# Fitting a nanobody to an exposed strand

An exposed protein strand poses a double chemical problem. Its backbone offers hydrogen bonds to any partner that lines up with it, while its side chains form a patchwork of greasy and charged surfaces that must be matched individually. Here the strand belongs to an MD-2-related lipid-recognition domain-containing protein from Streptomycetaceae, possibly shown as just one domain. All structures and mutation effects come from computational prediction, not measurement.

Target sequence: MAITWTNAGSSDHLKVSDVSFDPQTPVKGKDLTVTLTGTLNTDVTSGEARSTLKYGIITVLKQNEPLDAAAAGPYAPQIVIPIPADSPSGSYMGSVGLTDQNDQEIACINLSLSLS

Starting nanobody: QVQLVESGGGLAKPGGSLRLSCVATGTIYRINDMGWYRQAPGKDRELVAEITSSGAPTYADSVKGRFTISRDDAKNAVYLQMSDLKSEDTAVYYCNIEDEIKYGKRQLYFVYWGQGTRVTVSS

Here is the predicted structure of the unmutated complex.
């Protein structure tokens, strides 16, 4: 089952052209790497990536990690979402938000995935 | 491998009081925030109260002044003292905890939920 995504951002500094997933189908017990590919319209000197994962309406994971500096231009940050081996089967909703040193939005995407 | 067990629910009359308890057991790295949520029939689960690792509480407007959250880190427990109960407080109450794990520069919070304890407020 393929992971789908939507752009949930507004006034983003990163014009997202694609979001890719490794593995392309989520697997219990295997980390899911999410790559947001796009073009930055401004320099980023620091920032933060914040991720959530929900099973139905229940939050099961939250994480944050610092972003490295990046100059304006091509930019493809990667976010790793752990998927525990004992995760229940069913539908999950995810969110990945990136903010810069001024707490301004770089990007925000929503994810929809299923675990078998 | 974390289990949360809620207790203390039951039947109360309007104006009454109940104290909910939630104890976490299992392989816990570092408990961060702890909280209580509730879900009435046909409604979404909503935040009731949350307490940070430093002891700072946050309450839903509907329960401010009536409910008090507290934690006992030695027991891995979170409590909800409910006073001046109203019929709209009727719900299944769930506790949660965030187990904080650092992995390099990444900060992960796995969120665990209890099975729920029913609170019924009726005259």

Numbering runs sequentially along each chain, without an antibody scheme. Initially, the nanobody's CDR3 loop pairs backbone to backbone with target Val60, Lys62 and Asn64, while framework Arg45 and Trp113 rest on target Ile58. Each step mutates the nanobody's best design so far, called the baseline. Mutations lie in CDR3 unless noted.

## Step 1: R106K/L108I

Q: Is R106K/L108I neutral for predicted binding?

A: No, it is beneficial. Lys106 gives up arginine's packing on target Val80 but keeps the hydrogen bond to its backbone, meets Gln63 and forms a salt bridge with Glu65. Ile108 adds target Leu61 to leucine's contacts with Gln63 and Pro82. Either mutation could be responsible, and both enter the baseline.

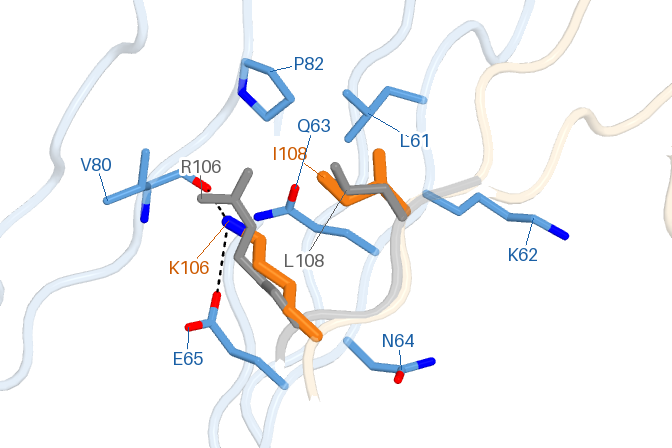
R106K/L108I near target Leu61, Glu65 and Pro82, with old side chains gray, new ones orange and target residues blue. The close-ups each come from a single predicted structure, whose polar contacts are dashed; the text counts only contacts that most of the models share.

## Step 2: K105Q/I108V/Y109H/F110W

Q: Is K105Q/I108V/Y109H/F110W likely to gain or lose affinity?

A: It is likely to lose a great deal, and no reliable binding arrangement emerges. In the baseline, Ile108 and Phe110 both cover target Leu61 and Pro82. Shrinking one and enlarging the other may spoil that fit, though the other mutations could contribute.

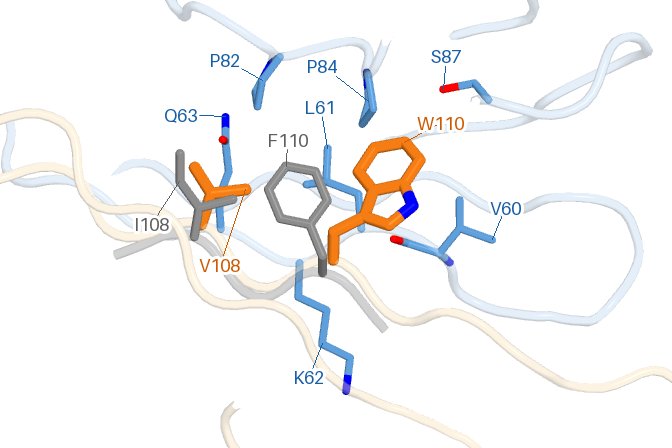
F110W and I108V beside target Leu61, Pro82 and Pro84.

## Step 3: E98K/I108W

Q: If I introduce E98K/I108W, does predicted binding go down?

A: Yes, sharply. Lys98 loses glutamate's salt bridge to target Lys62, putting like charges in place of opposite ones. Trp108 leaves target Leu61 and Pro82, only grazing Lys62, Gln63 and Glu65. Hydrogen bonds to target Val80 and Thr59 also disappear, and added framework packing does not compensate.

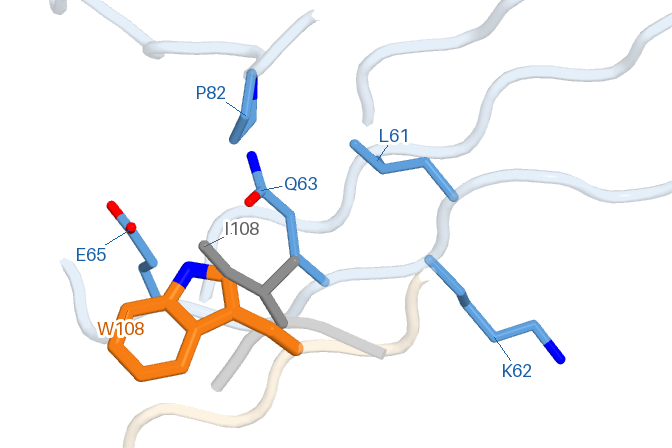
I108W with target Leu61, Gln63 and Pro82.

## Step 4: K106L/I108N/F110I/V111G

Q: Is K106L/I108N/F110I/V111G a neutral change in the model?

A: No, it is severely detrimental, leaving the complex uncertain. Leucine cannot reproduce Lys106's salt bridge to target Glu65, Asn108 makes a greasy contact polar, and glycine removes the side chain that lay on target Thr59 and Val60. Any of these might matter.

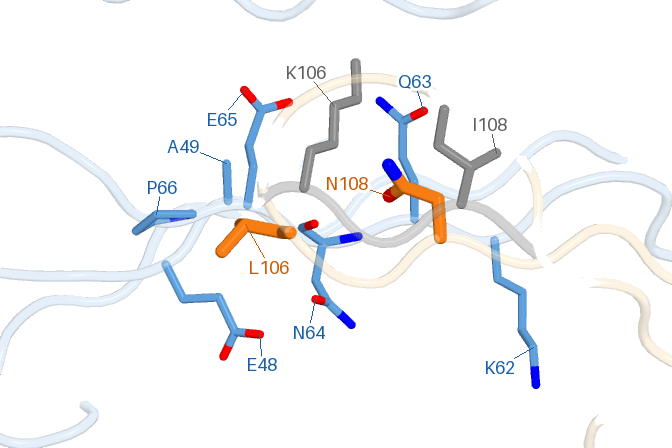
K106L and I108N, overlaid on the baseline's pose, near target Gln63 and Glu65.

## Step 5: Q107S/I108L/Y109T/F110Y

Q: Should Q107S/I108L/Y109T/F110Y gain or lose predicted affinity?

A: It should lose some. Ser107 and Thr109 preserve the backbone pairing, and Leu108 keeps isoleucine's partners. However, Tyr110 loses phenylalanine's contact with target Pro82, and Lys106 releases the backbone of target Val80. The added hydroxyl may suit this nonpolar patch poorly.

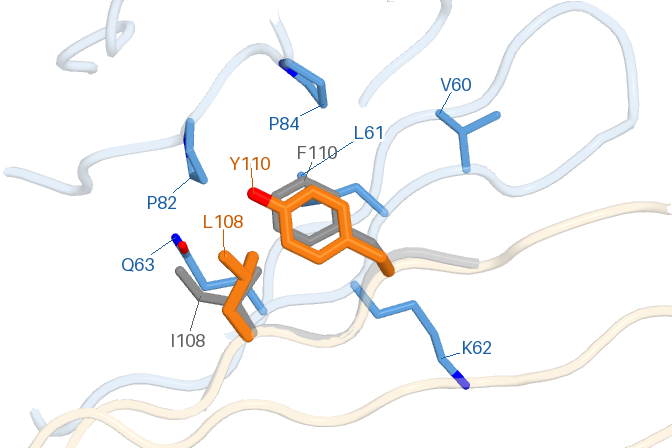
I108L and F110Y against target Leu61, Pro82 and Pro84.

## Step 6: Y109D/V111W

Q: Does Y109D/V111W lower predicted binding?

A: Yes, it drops. Asp109 keeps the backbone bond to target Lys62 but loses tyrosine's packing there, and forms no salt bridge despite its charge. Trp111 extends valine's reach to target Leu61 and Lys62, while Glu98's salt bridge and Trp113's bond to target Thr59 vanish. Touching more residues need not help.

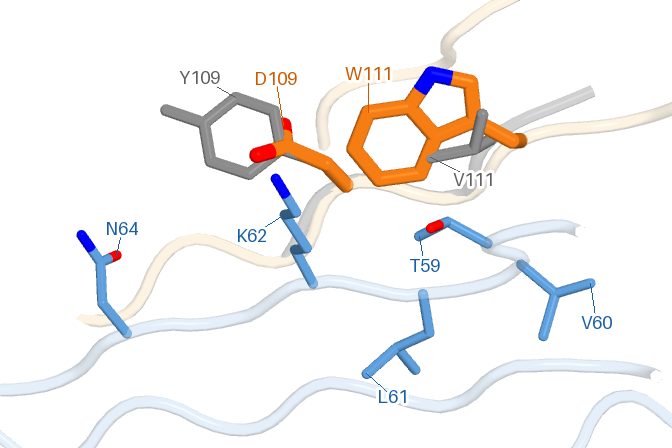
V111W and Y109D along target Val60, Leu61 and Lys62.

## Step 7: K106R/Q107N/F110V/V111S

Q: Does K106R/Q107N/F110V/V111S leave predicted binding unchanged?

A: No, it is far weaker, with no dependable placement. Arg106 was accommodated in the starting design, so suspicion falls more on Val110 and Ser111, which reduce the nonpolar surface available to target Leu61, Pro82 and Val60.

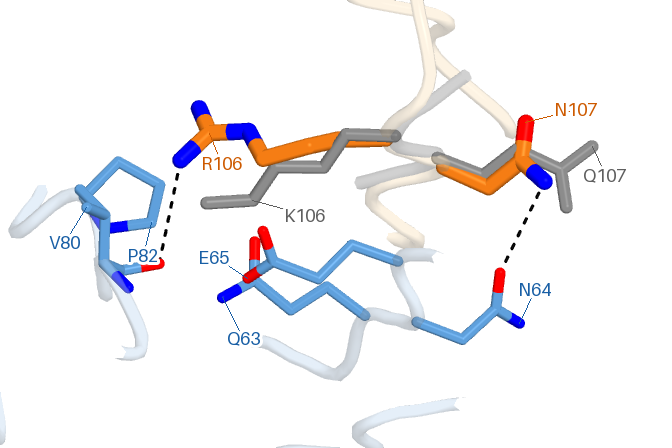
K106R and Q107N near target Asn64, Glu65 and Val80.

## Step 8: Q107L/Y109H/F110I/V111E

Q: Is Q107L/Y109H/F110I/V111E expected to gain or lose affinity?

A: It is expected to lose heavily, and its position on the target is unresolved. Glu111 brings a charge to where valine covered target Val60, and Ile110 changes the shape offered to the prolines. Neither effect is isolated.

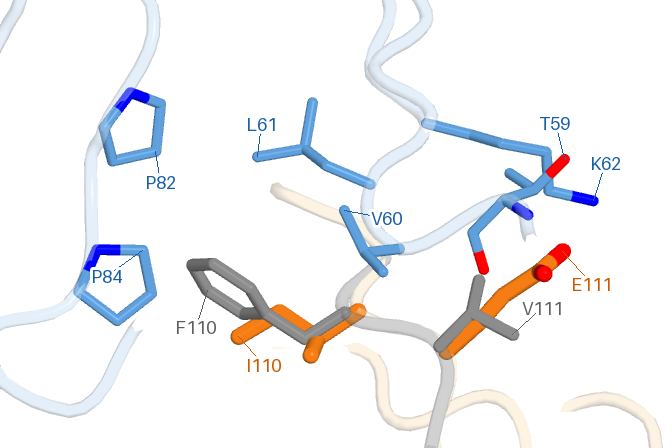
F110I and V111E, overlaid on the baseline's pose, near target Val60, Pro82 and Pro84.

## Step 9: K102R/K105R/K106R/V111F

Q: If I introduce K102R/K105R/K106R/V111F, does modelled binding fall?

A: No, it holds about steady. Position 102 still lacks a stable contact. Arg105 adds a salt bridge to target Asp68, and Phe111 spreads onto target Leu61 and Lys62, but the bridges from binder positions 106 and 98 are lost. Gains and losses may cancel, and the baseline stays.

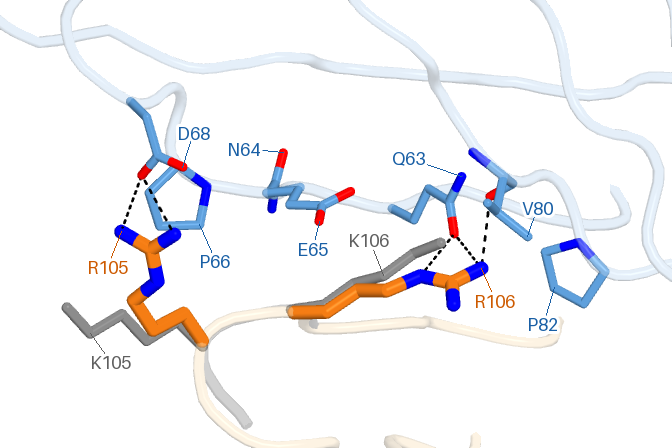
K106R and K105R with target Glu65, Pro66 and Asp68.

## Step 10: I108F

Q: Is I108F neutral for predicted binding?

A: No, it is very damaging, and no trustworthy complex forms. Isoleucine sat against target Leu61, Gln63 and Pro82. Phenylalanine is also hydrophobic, so the ring's size or shape is the probable problem, consistent with tryptophan's poor fit here.

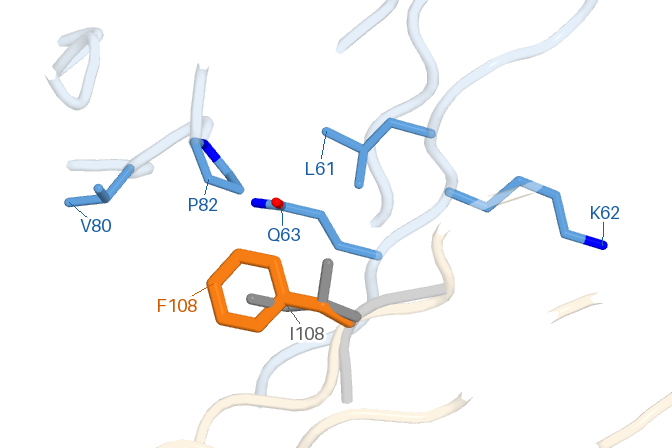
I108F among target Leu61, Gln63 and Pro82.

## Step 11: K106R/F110H

Q: Is K106R/F110H likely to gain or lose affinity?

A: A large loss is likely, with the docking left in doubt. Step 9 tolerated Arg106, making His110 the stronger suspect. Its polar ring is plausibly a poor substitute for phenylalanine on target Leu61, Pro82 and Pro84.

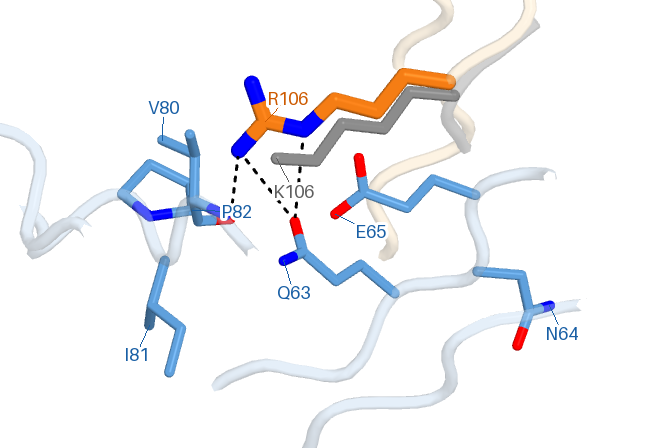
K106R beside target Glu65 and Val80.

## Step 12: Q107S/Y109E/F110Y/V111E

Q: Does predicted binding go down with Q107S/Y109E/F110Y/V111E?

A: Yes, steeply, and the model settles on no convincing arrangement. Ser107 and Tyr110 still allowed docking in step 5. That points tentatively to the glutamates, which replace uncharged side chains lying on target Lys62 and Val60.

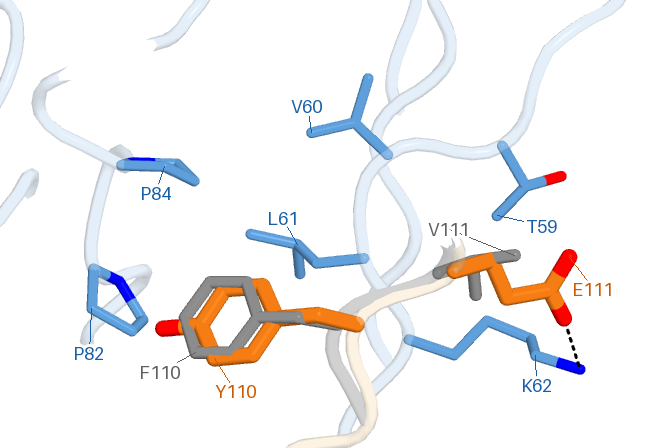
F110Y and V111E near target Val60, Leu61 and Pro84.

## Step 13: I108E

Q: Is I108E a neutral change in the prediction?

A: No, it is strongly detrimental. Glu108 still touches target Gln63 and Pro82 but loses isoleucine's contact with Leu61. The likely cost is stripping water from a carboxylate in partly nonpolar surroundings without supplying a charged partner.

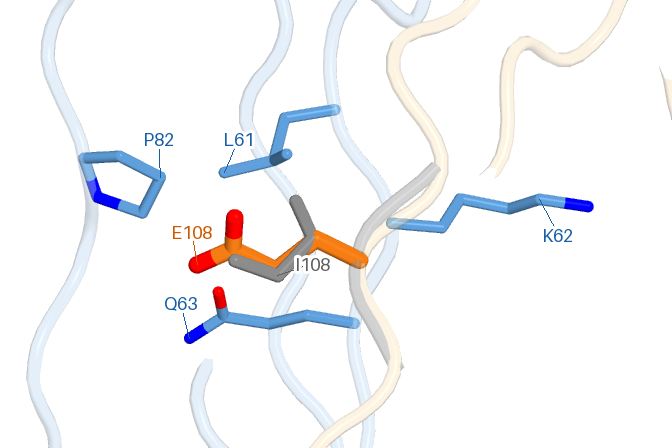
I108E facing target Leu61, Gln63 and Pro82.

## Step 14: F110V/V111N

Q: Should F110V/V111N gain or lose predicted affinity?

A: It should lose substantially, and no clear binding mode remains. Valine may be too short to span target Leu61, Pro82 and Pro84 as phenylalanine does, while Asn111 offers a polar amide to target Val60.

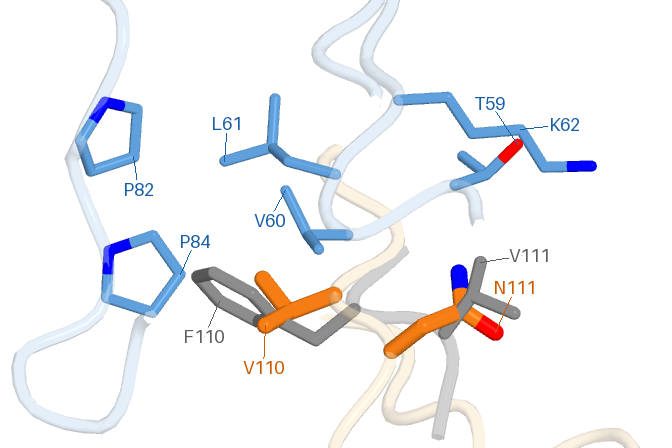
V111N and F110V alongside target Val60, Leu61 and Pro82.

## Step 15: K105R/Q107R

Q: If I introduce K105R/Q107R, does predicted binding go down?

A: No, it goes up. Arg105 retains lysine's packing on target Pro66 and adds a salt bridge to Asp68, while Arg107 keeps the backbone bond to target Asn64. The bridge is a plausible cause, though it also appeared in step 9 without a net gain. Both mutations join the baseline.

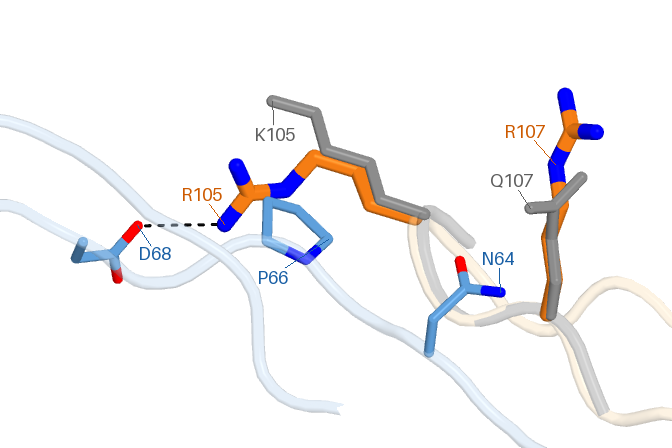
K105R and Q107R with target Asn64, Pro66 and Asp68.

## Step 16: T52S/Y103R/K106R/Y109L

Q: Is T52S/Y103R/K106R/Y109L neutral for modelled binding?

A: No, it is beneficial. Position 52, in CDR2, has no lasting contact either way, and Arg103 newly brushes target Asp31 and Pro82. Arg106 trades the Glu65 salt bridge for packing on target Val80. Leu109 keeps tyrosine's interactions with target Lys62, while Ile108 leaves target Leu61. These contacts do not clearly explain the gain, but all four mutations carry forward.

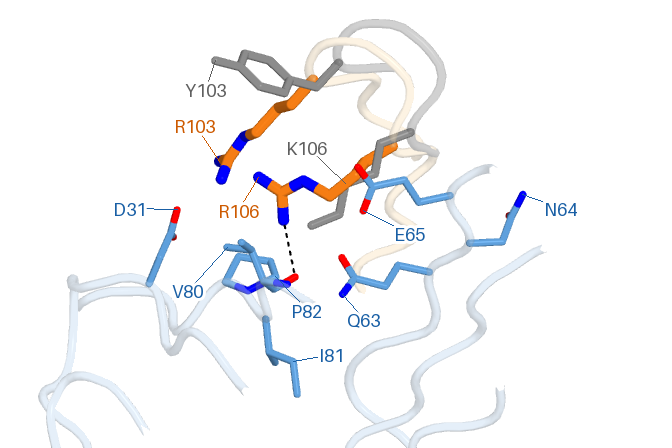
K106R and Y103R near target Asp31, Glu65 and Val80.

## Step 17: V111S

Q: Is V111S likely to gain or lose affinity?

A: It is likely to lose affinity. Ser111 stays paired with and packed on target Val60, but replaces valine's packing on Thr59 with a hydrogen bond to that residue's backbone. Although Ile108 regains target Leu61, the new bond apparently cannot repay the lost nonpolar bulk.

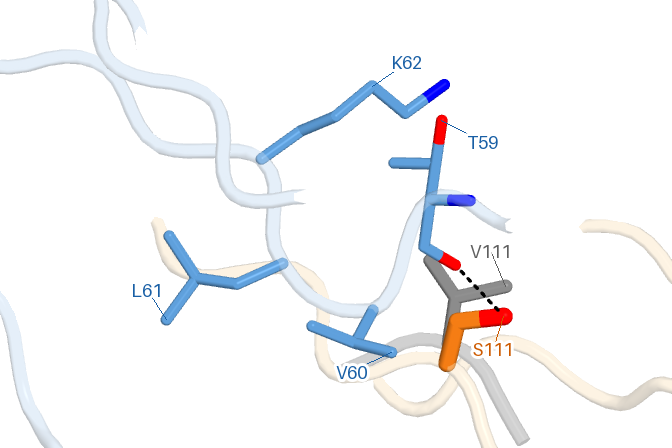
V111S next to target Thr59 and Val60.

## Step 18: F110L

Q: Does F110L lower predicted binding?

A: No, it rises greatly, and the mutation is kept. Leu110 touches the same target residues as phenylalanine: Leu61, Pro82 and Pro84. Framework Tyr37 now meets target Ile58, and Arg45 reaches target Tyr55 and Pro88. Glu98's salt bridge is lost, as is packing by Ile108 on target Pro82 and Val111 on target Thr59. The smaller, flexible leucine may let the nanobody seat better overall.

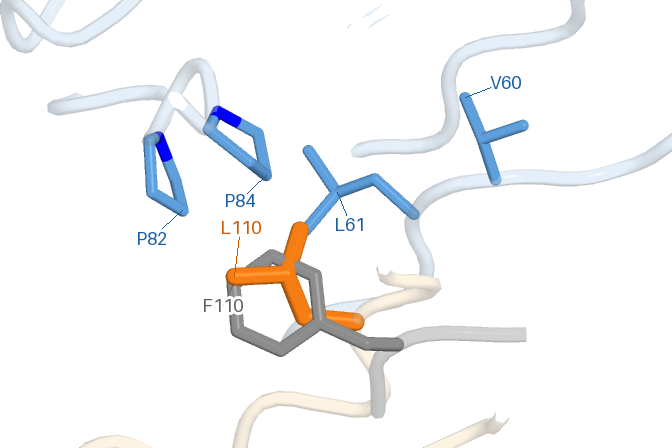
F110L against target Leu61, Pro82 and Pro84.

## The resulting design

The best design is that of step 18, carrying T52S/Y103R/K105R/Q107R/L108I/Y109L/F110L relative to the start. Its interface is modelled with confidence, and its predicted binding is far better than the original's.

Final nanobody: QVQLVESGGGLAKPGGSLRLSCVATGTIYRINDMGWYRQAPGKDRELVAEISSSGAPTYADSVKGRFTISRDDAKNAVYLQMSDLKSEDTAVYYCNIEDEIKRGRRRILLVYWGQGTRVTVSS

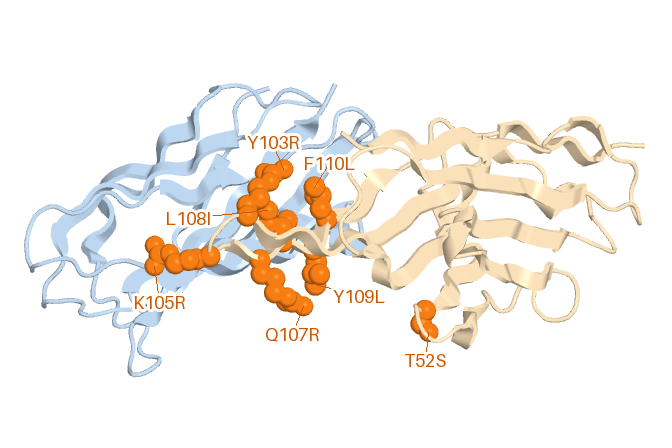
The final complex, with the target pale blue, the binder pale orange and side chains that differ from the start as orange spheres.

## What this target wants

The predictions favor a CDR3 whose positions 107, 109 and 111 pair with the backbone of target Asn64, Lys62 and Val60. Position 107 accepts glutamine or arginine, 109 suits tyrosine or leucine over Lys62, and 111 prefers valine to serine. At 110, leucine is the best match tried for target Leu61, Pro82 and Pro84, while 108 favors a compact aliphatic residue such as isoleucine beside target Gln63.

Long, positive side chains suit 105 and 106, near target Asp68 and Glu65. Binder Tyr37, Arg45, Tyr112 and Trp113 extend the packing across target Tyr55, Ile58, Pro84 and Pro88, and binder Gln115 hydrogen-bonds to target Asp86.

The clearest things to avoid are an aromatic ring or negative charge at 108 and a small polar residue at 111. With less certainty, because they come only in combinations, the predictions also disfavor acidic residues at 109 or 111, and polar, oversized or beta-branched residues at 110.